Scientist: The target is a TolC family protein from Bacteroidales, possibly just one domain of it, and we start from a 63-residue minibinder.

Target sequence: MNSNQLYLNSSNELMQVRNIQLQISQKELELQMLDINTKYSSYDPYSYSSNSIKRQNIELEIKTLKNNRDMHLGFAIETALLLAEWDIRNNNVYSMAGVAISSINSFLQSQKIDFRLQYSTQVKLSQISSLLYTNSNSTSLRSEITRLKTLCNIYY

Starting binder: MSDAEIKKMSVKELQELLAFLFRKRFKLKKKLKDDDDDPDIIDEIETVTEQMDAVAELILEKS

Co-folded model of the target and the binder:
């Protein structure tokens, strides 16, 4: 099946998103523990200064991780939409694109991501999945794919 | 890069190129936020987007 590589690309990118989100969560916990330590060590000016530098470094790491997560998430979506377009052209009744789209949507629903367009993205992913599943009007499906690509281009 | 060159590429090579172009566009957009409305960056984003569209079309044709 020539679409297997498109599916694998989307799935692998989503796996990277999941792994990066775990690292973000670990760094956020480190930040919480540092804040606790700073509160109980505030009477030592050298410890306070050192914790301020550590905090800045952890915040930079989190910012970098969030940037990389969003890049991989954007490409996971783009690849899933390309697979959906492939399914349309090949008149596929059941579709790996549906699986890829559902996996991305499930991840977004299960995670508390600071992701500006998360709700709009989930709505469009659900609309596209429904259109793929019902084998409905291909014009409507291509229109919704184009609208989601436009949203992704604005935010990724 | 020419249209003739990308037309010769395999589907796997085209998918790798698409990934590269997406990451390039993503980085340009991040740079644009830092350098407010730089017209050279805006032009480069548009060029990369056109390249992405051409590569995606070839992936669909060859797949």
């Amino acid at each position: 099946m020539n679409s297997n590589q498109l599916y694998l690309n989307s799935s692998n990118e989503l796996m990277q998103v999941r792994n990066i989100q775990l690292q973000i969560s670990q760094k956020e916990l480190e930040l919480q523990m540092l804040d606790i330590n700073t509160k109980y060590s505030s009477y030592d000016p050298y410890s306070y200064s050192s914790n301020s530098i550590k905090r800045q470094n952890i915040e930079l790491e989190i910012k970098t991780l969030k940037n990389n997560r969003d890049m991989h998430l954007g490409f996971a979506i783009e690849t899933a939409l390309l697979l959906a377009e492939w399914d349309i052209r090949n008149n596929n009744v059941y579709s790996m694109a549906g699986v890829a789209i559902s996996s991305i949507n499930s991840f977004l629903q299960s995670q508390k991501i600071d992701f500006r367009l998360q709700y709009s993205t989930q709505v469009k992913l659900s609309q596209i999945s429904s259109l793929l599943y019902t084998n409905s009007n291909s014009t409507s499906l291509r229109s919704e794919i184009t609208r989601l690509k436009t949203l992704c281009n604005i935010y990724y | 890069m020419s249209d003739a060159e990308i037309k010769k590429m395999s589907v796997k090579e085209l998918q790798e190129l698409l990934a590269f172009l997406f990451r390039k566009r993503f980085k340009l957009k991040k740079k644009l936020k830092d350098d407010d409305d730089d017209p050279d960056i805006i032009d480069e984003i548009e060029t990369v987007t056109e390249q992405m569209d051409a590569v995606a079309e070839l992936i669909l044709e060859k797949s």

What is the site like?

Colleague: It is mostly helical. Binder helix 2 runs from the target's Q5, L6 and N9 past F75 and M71 to N153 and Y156, while helix 3 lies against the target's L82, W86 and R89. All structures and binding outcomes here are predictions from a modeled interface, not measurements.

Scientist: With the starting binder as the reference, what do the swaps R23P, K33R and L60A do together?

Colleague: Computed binding drops sharply, and the model finds no reliable pose. In the reference, R23 touches the target's M71, K33 sits near its like-charged R116, and L60 rests on its L82, E85, W86 and R89. Proline may distort helix 2 and alanine may leave a gap, but the effects can't be separated.

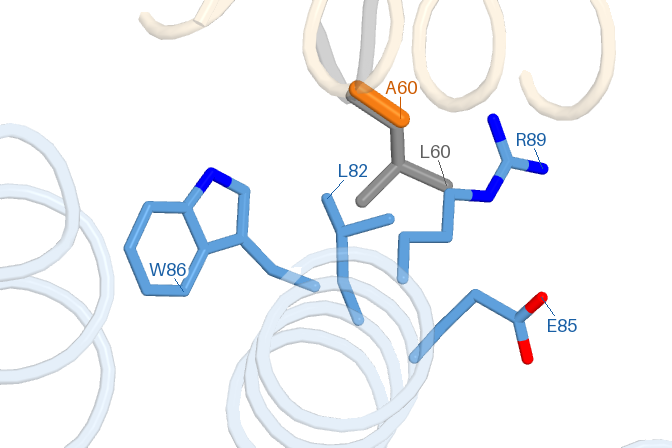
L60A laid onto the reference pose by the target's L82, E85, W86 and R89, with the old side chain gray, the new one orange and target residues blue. In every panel, a dashed line is a polar contact in that particular model; the text goes by what most predictions agree on, which may be fewer bonds.

Scientist: And R23W, K29V and L60E?

Colleague: This variant is far less likely to bind, by the model, and has no dependable pose. Valine cannot make K29's hydrogen bonds to the target's N153 and Y156, and glutamate would bring charge to the largely nonpolar spot L60 fills. Either could hurt, as could tryptophan's bulk.

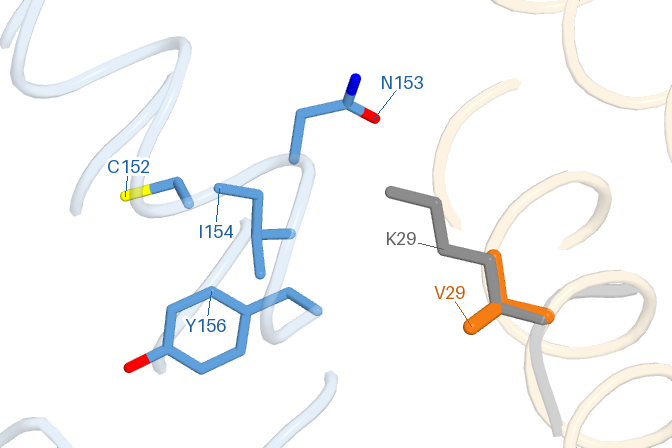
K29V laid onto the reference pose near the target's N153 and Y156.

Scientist: What about A56V alone?

Colleague: Computed binding falls steeply. Alanine grazes the target's L82, and valine only brushes L82 and E85. Elsewhere, the binder's Q15 loses contact with L6, and its K29 stops packing against Y156. Perhaps a side chain branched so near the backbone nudges the binder out of register.

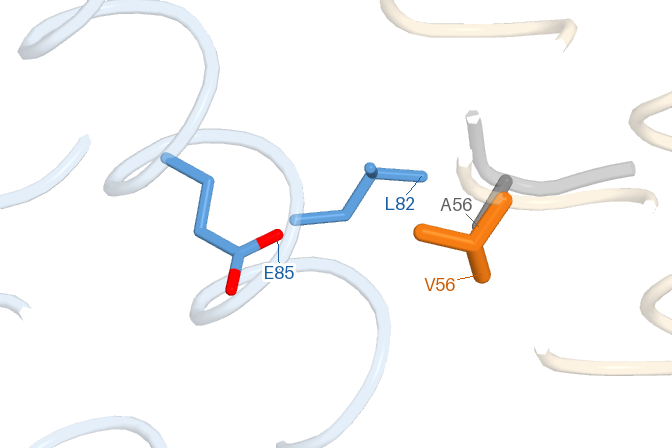
A56V beside the target's L82 and E85.

Scientist: Q15I, in helix 2?

Colleague: Computed binding goes up, and this variant becomes the reference. Glutamine lay against the target's Q5 and L6 and hydrogen-bonded to N9. Isoleucine gives up that bond but packs against all of them, and the binder's A56 settles onto L82. Nonpolar contact seems worth more here than the hydrogen bond.

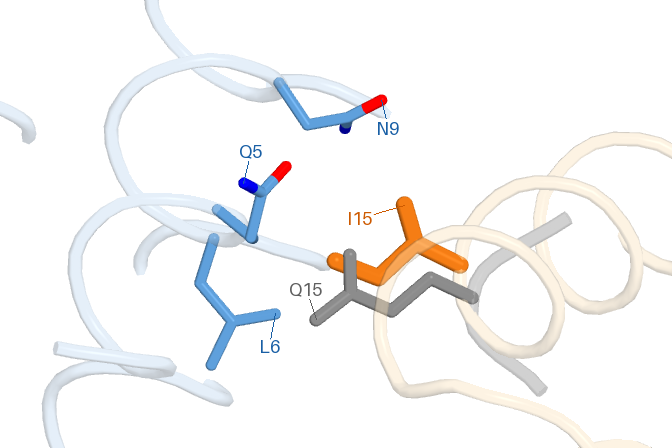
Q15I with the target's Q5, L6 and N9.

Scientist: How does A19Y compare with that?

Colleague: Computed binding holds about level, so we keep alanine. Both side chains touch the target's F75, and the ring gains no new partner.

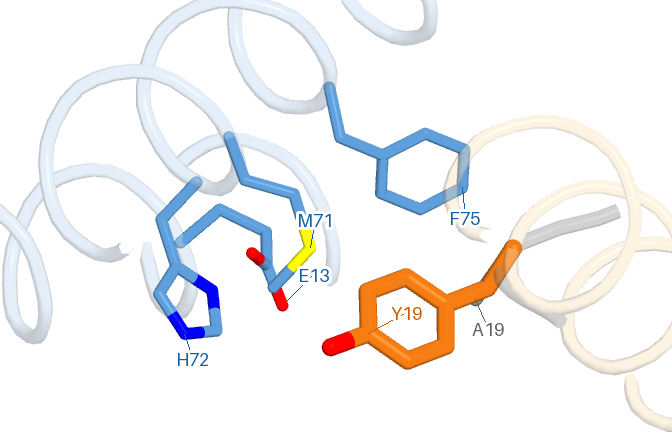
A19Y near the target's M71, H72 and F75.

Scientist: I15T, K30E and I59V?

Colleague: By the model, the variant is much less likely to bind. Threonine hydrogen-bonds to the target's N9 but loses isoleucine's packing on Q5, L6 and N9. E30 still bonds to the target's N67, and V59 still meets its L6 and L82. The lost packing is a plausible cause, though it isn't isolated.

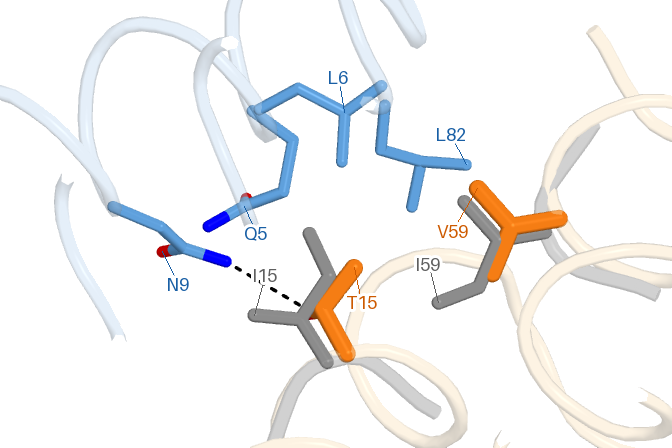
I15T and I59V with the target's Q5, L6, N9 and L82.

Scientist: Suppose we make F22Y, R23G and K29F.

Colleague: Computed binding goes down. Tyrosine keeps F22's contacts with the target's M71, G74 and F75 but loses Y156, and glycine scarcely reaches M71. F29 leans on the target's N153 without lysine's hydrogen bonds to N153 and Y156. Any of these losses could contribute.

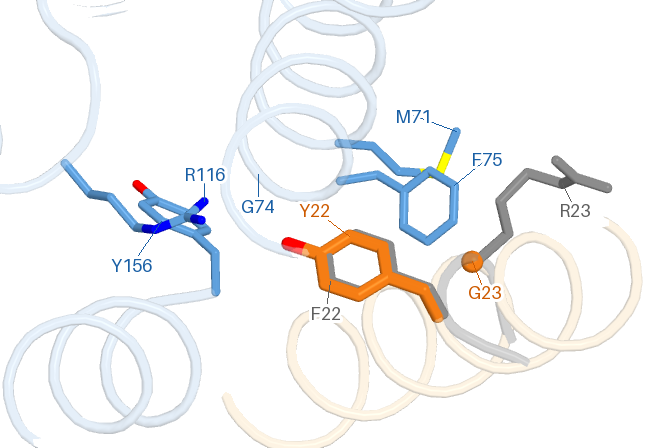
F22Y and R23G by the target's M71, G74, F75 and Y156.

Scientist: F26W?

Colleague: The variant is about as likely to bind as the reference, by the model, and isn't kept. Tryptophan covers the target's N67, D70, M71 and Y156, just as phenylalanine does, and adds a hydrogen bond to N67. Either ring appears to suit this patch.

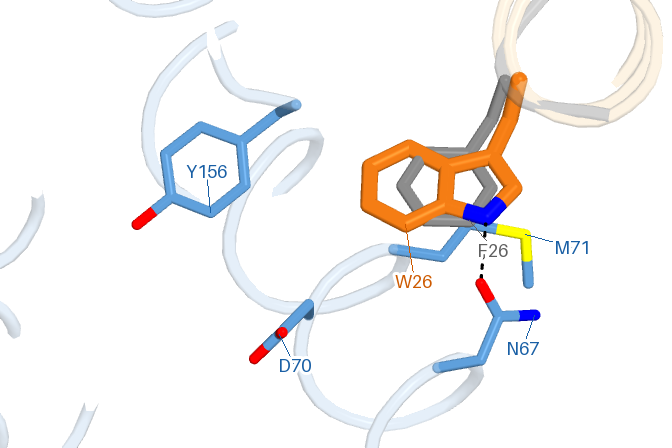
F26W against the target's N67, D70, M71 and Y156.

Scientist: What happens with K30N?

Colleague: Computed binding barely moves, so lysine stays. Asparagine keeps the hydrogen bond to the target's N67 and adds another to its R116. The binder's F26 now touches R116 too, but its K33 comes close to that positive charge, which may offset the gains.

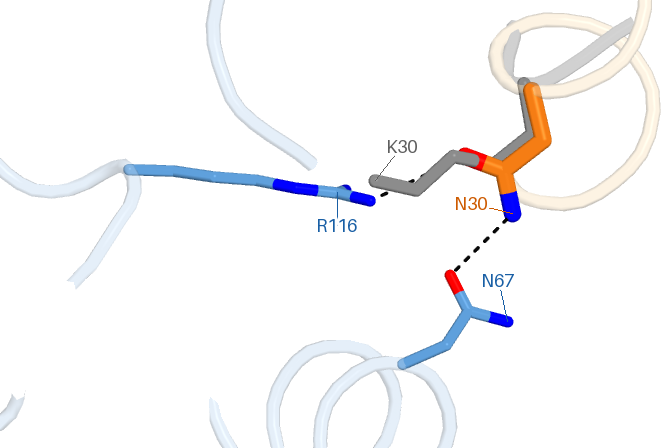
K30N with the target's N67 and R116.

Scientist: And F22V?

Colleague: There is a large fall in computed binding. Phenylalanine spans the target's M71, G74, F75 and Y156, while valine reaches only F75. The binder's F26 also loses D70 and Y156, and its K29 loses a hydrogen bond to N153. The ring probably fills the space over the target's glycine and helps seat its neighbors.

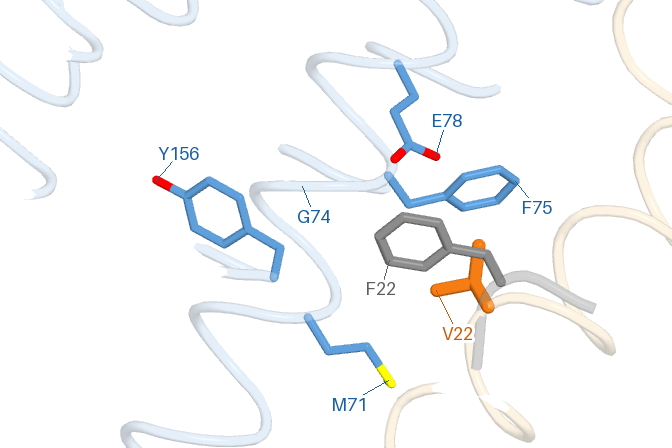
F22V among the target's M71, G74, F75, E78 and Y156.

Scientist: K12A?

Colleague: Computed binding is essentially unchanged, and the reference stands. Lysine and alanine both just skim the target's Q5, so this side chain seems to contribute little.

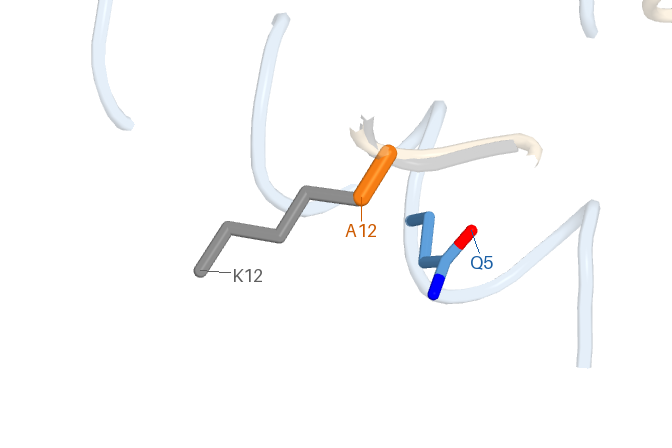
K12A beside the target's Q5.

Scientist: What about I15T, F22V and A56I together?

Colleague: The model makes this variant far less likely to bind and cannot place it with confidence. It shrinks the side chains that cover the target's L6 and M71, and puts one branched like valine beside its L82. F22V is already costly alone, so the shares of the other swaps are unknown.

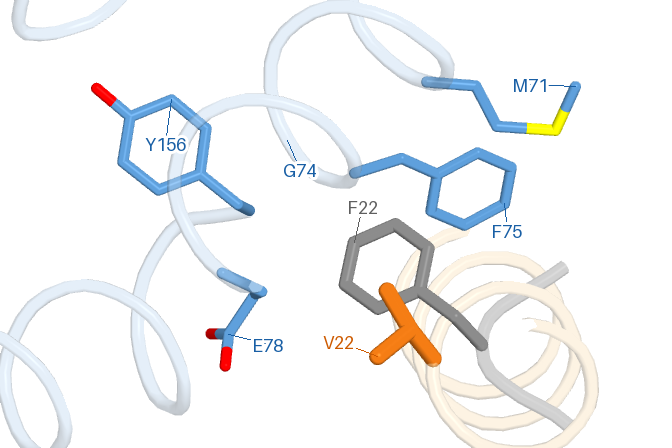
F22V with the target's M71, G74, F75 and Y156.

Scientist: L18F, A19S and R23Y?

Colleague: Computed binding goes down a long way. F18 and S19 touch the target's F75, as their predecessors do. Y23 keeps arginine's contact with M71, adds F75, and hydrogen-bonds to the target's E13 and H72. The interface looks richer, so the contacts don't explain the drop.

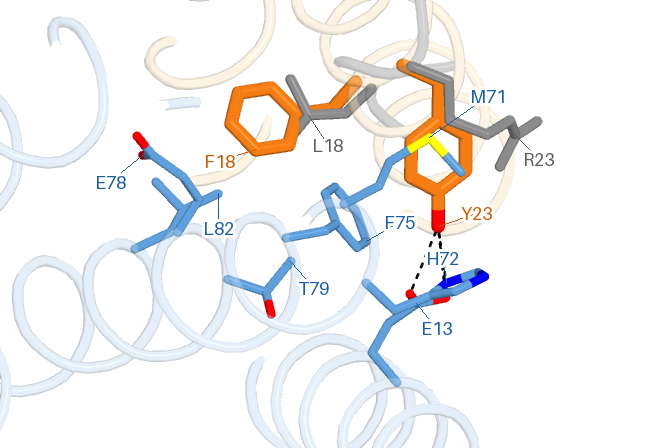
R23Y and L18F near the target's E13, M71, H72 and F75.

Scientist: And L18F by itself?

Colleague: It is less likely to bind, by the model, though the drop is smaller than with all three swaps. Leucine and phenylalanine both meet the target's F75. The target's E78 even gains contact with the binder's F22 and a salt bridge with its R25. The predictions prefer leucine for reasons these contacts don't reveal.

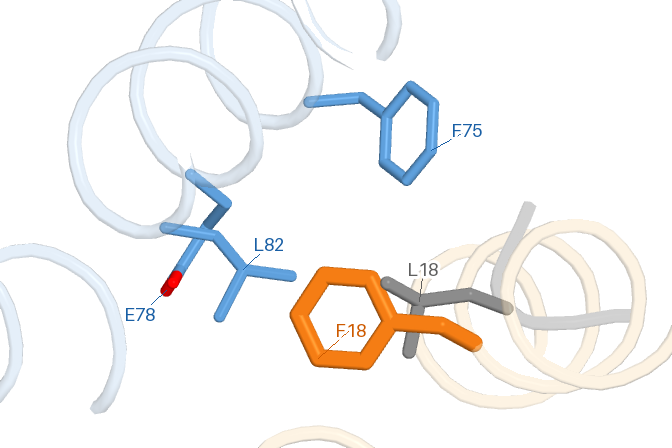
L18F by the target's F75, E78 and L82.

Scientist: I15N, A19V and R23F?

Colleague: Computed binding plunges, leaving no trustworthy pose. Polar asparagine replaces the isoleucine lying on the target's Q5, L6 and N9, which could cost packing. The side chains facing its F75 and M71 change too, so no single swap can be blamed.

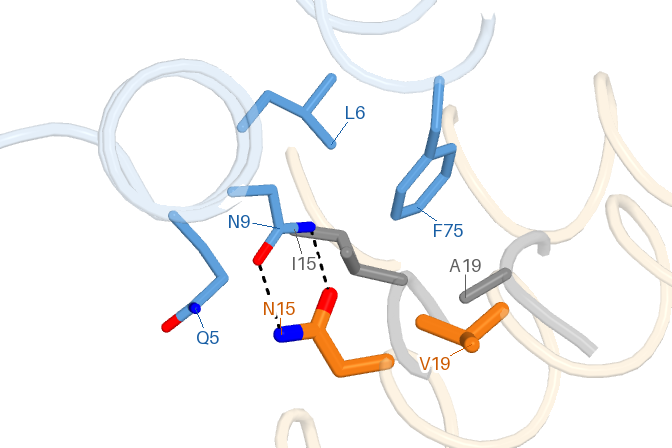
I15N and A19V with the target's Q5, L6, N9 and F75.

Scientist: How about I15M, R25L and K29G?

Colleague: The variant is much less likely to bind, by the model, and its placement is uncertain. Leucine and glycine lack the groups that R25 and K29 use to hydrogen-bond to the target's N153 and, for K29, Y156. That may unfasten this end of helix 2. Methionine's own effect near the target's L6 is unresolved.

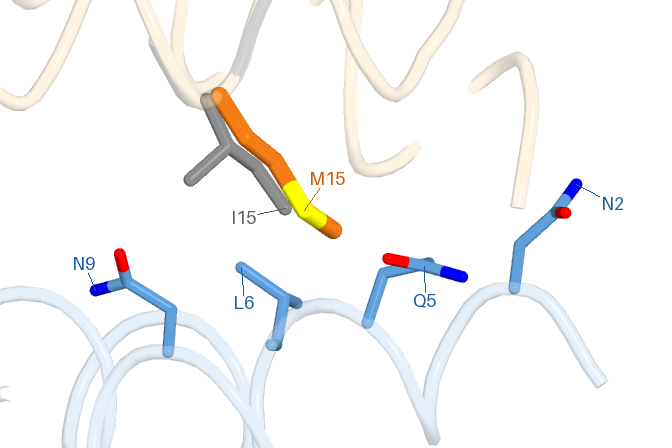
I15M laid onto the reference pose near the target's Q5, L6 and N9.

Scientist: A19G, A56M and S63L?

Colleague: Computed binding rises, making this the new reference. Serine at the binder's tip touched the target's W86, and leucine reaches N2 and L6 as well. M56 rests on the target's L82 as alanine did, perhaps flexing where valine cannot, while G19 hardly touches F75. Wider nonpolar coverage by L63 could explain the gain, but no variant tests it alone.

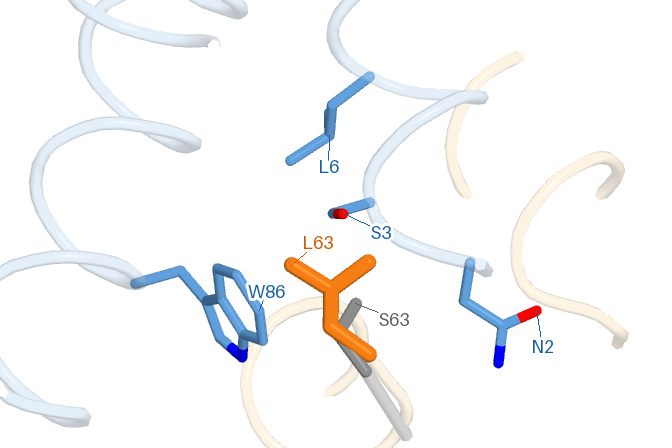
S63L with the target's N2, S3, L6 and W86.

Scientist: What does F26W do on this reference?

Colleague: Computed binding stays about the same, so phenylalanine remains. Tryptophan again keeps the contacts with the target's N67, D70, M71 and Y156 and hydrogen-bonds to N67. The binder's F22 loses its contact with Y156, possibly canceling any benefit.

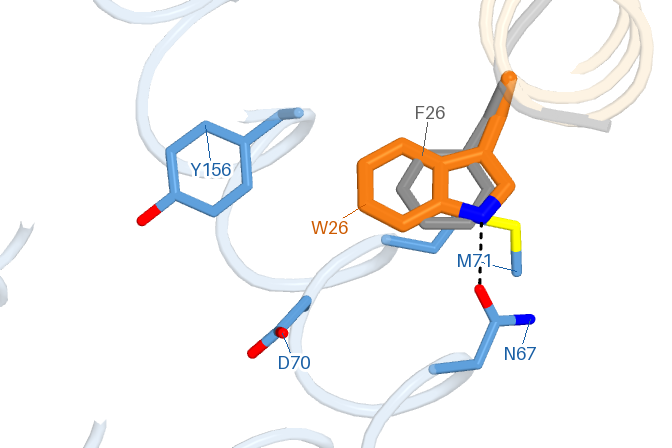
F26W beside the target's N67, D70, M71 and Y156.

Scientist: Which design comes out best overall?

Colleague: The one carrying Q15I, A19G, A56M and S63L. Its computed binding is above the starting binder's, and its interface is predicted with confidence.

Final binder: MSDAEIKKMSVKELIELLGFLFRKRFKLKKKLKDDDDDPDIIDEIETVTEQMDAVMELILEKL

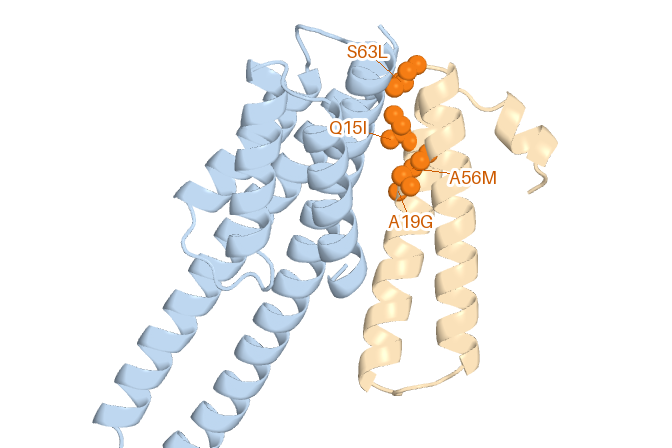
The final complex, with the target pale blue, the binder pale orange and side chains that differ from the start as orange spheres.

Scientist: So what does this target want from a binder?

Colleague: The predictions favor a mostly nonpolar face on two helices. On binder helix 2, that means isoleucine at 15 against the target's Q5, L6 and N9, leucine at 18 on F75, phenylalanine at 22 over G74, and either phenylalanine or tryptophan at 26 by M71. Binder positions 12, 19 and 30 tolerate some change.

The best design also keeps R25 and K29 hydrogen-bonding to the target's N153, and covers its L6, L82 and W86 with M56, I59, L60 and L63. Evidence for those choices comes from combined swaps, so it is less certain.

The predictions argue against shrinking the binder's F22 to valine, or putting phenylalanine at 18 or valine at 56. They also give no reason to chase extra hydrogen bonds, since those added at 26 and 30 leave computed binding about where it was.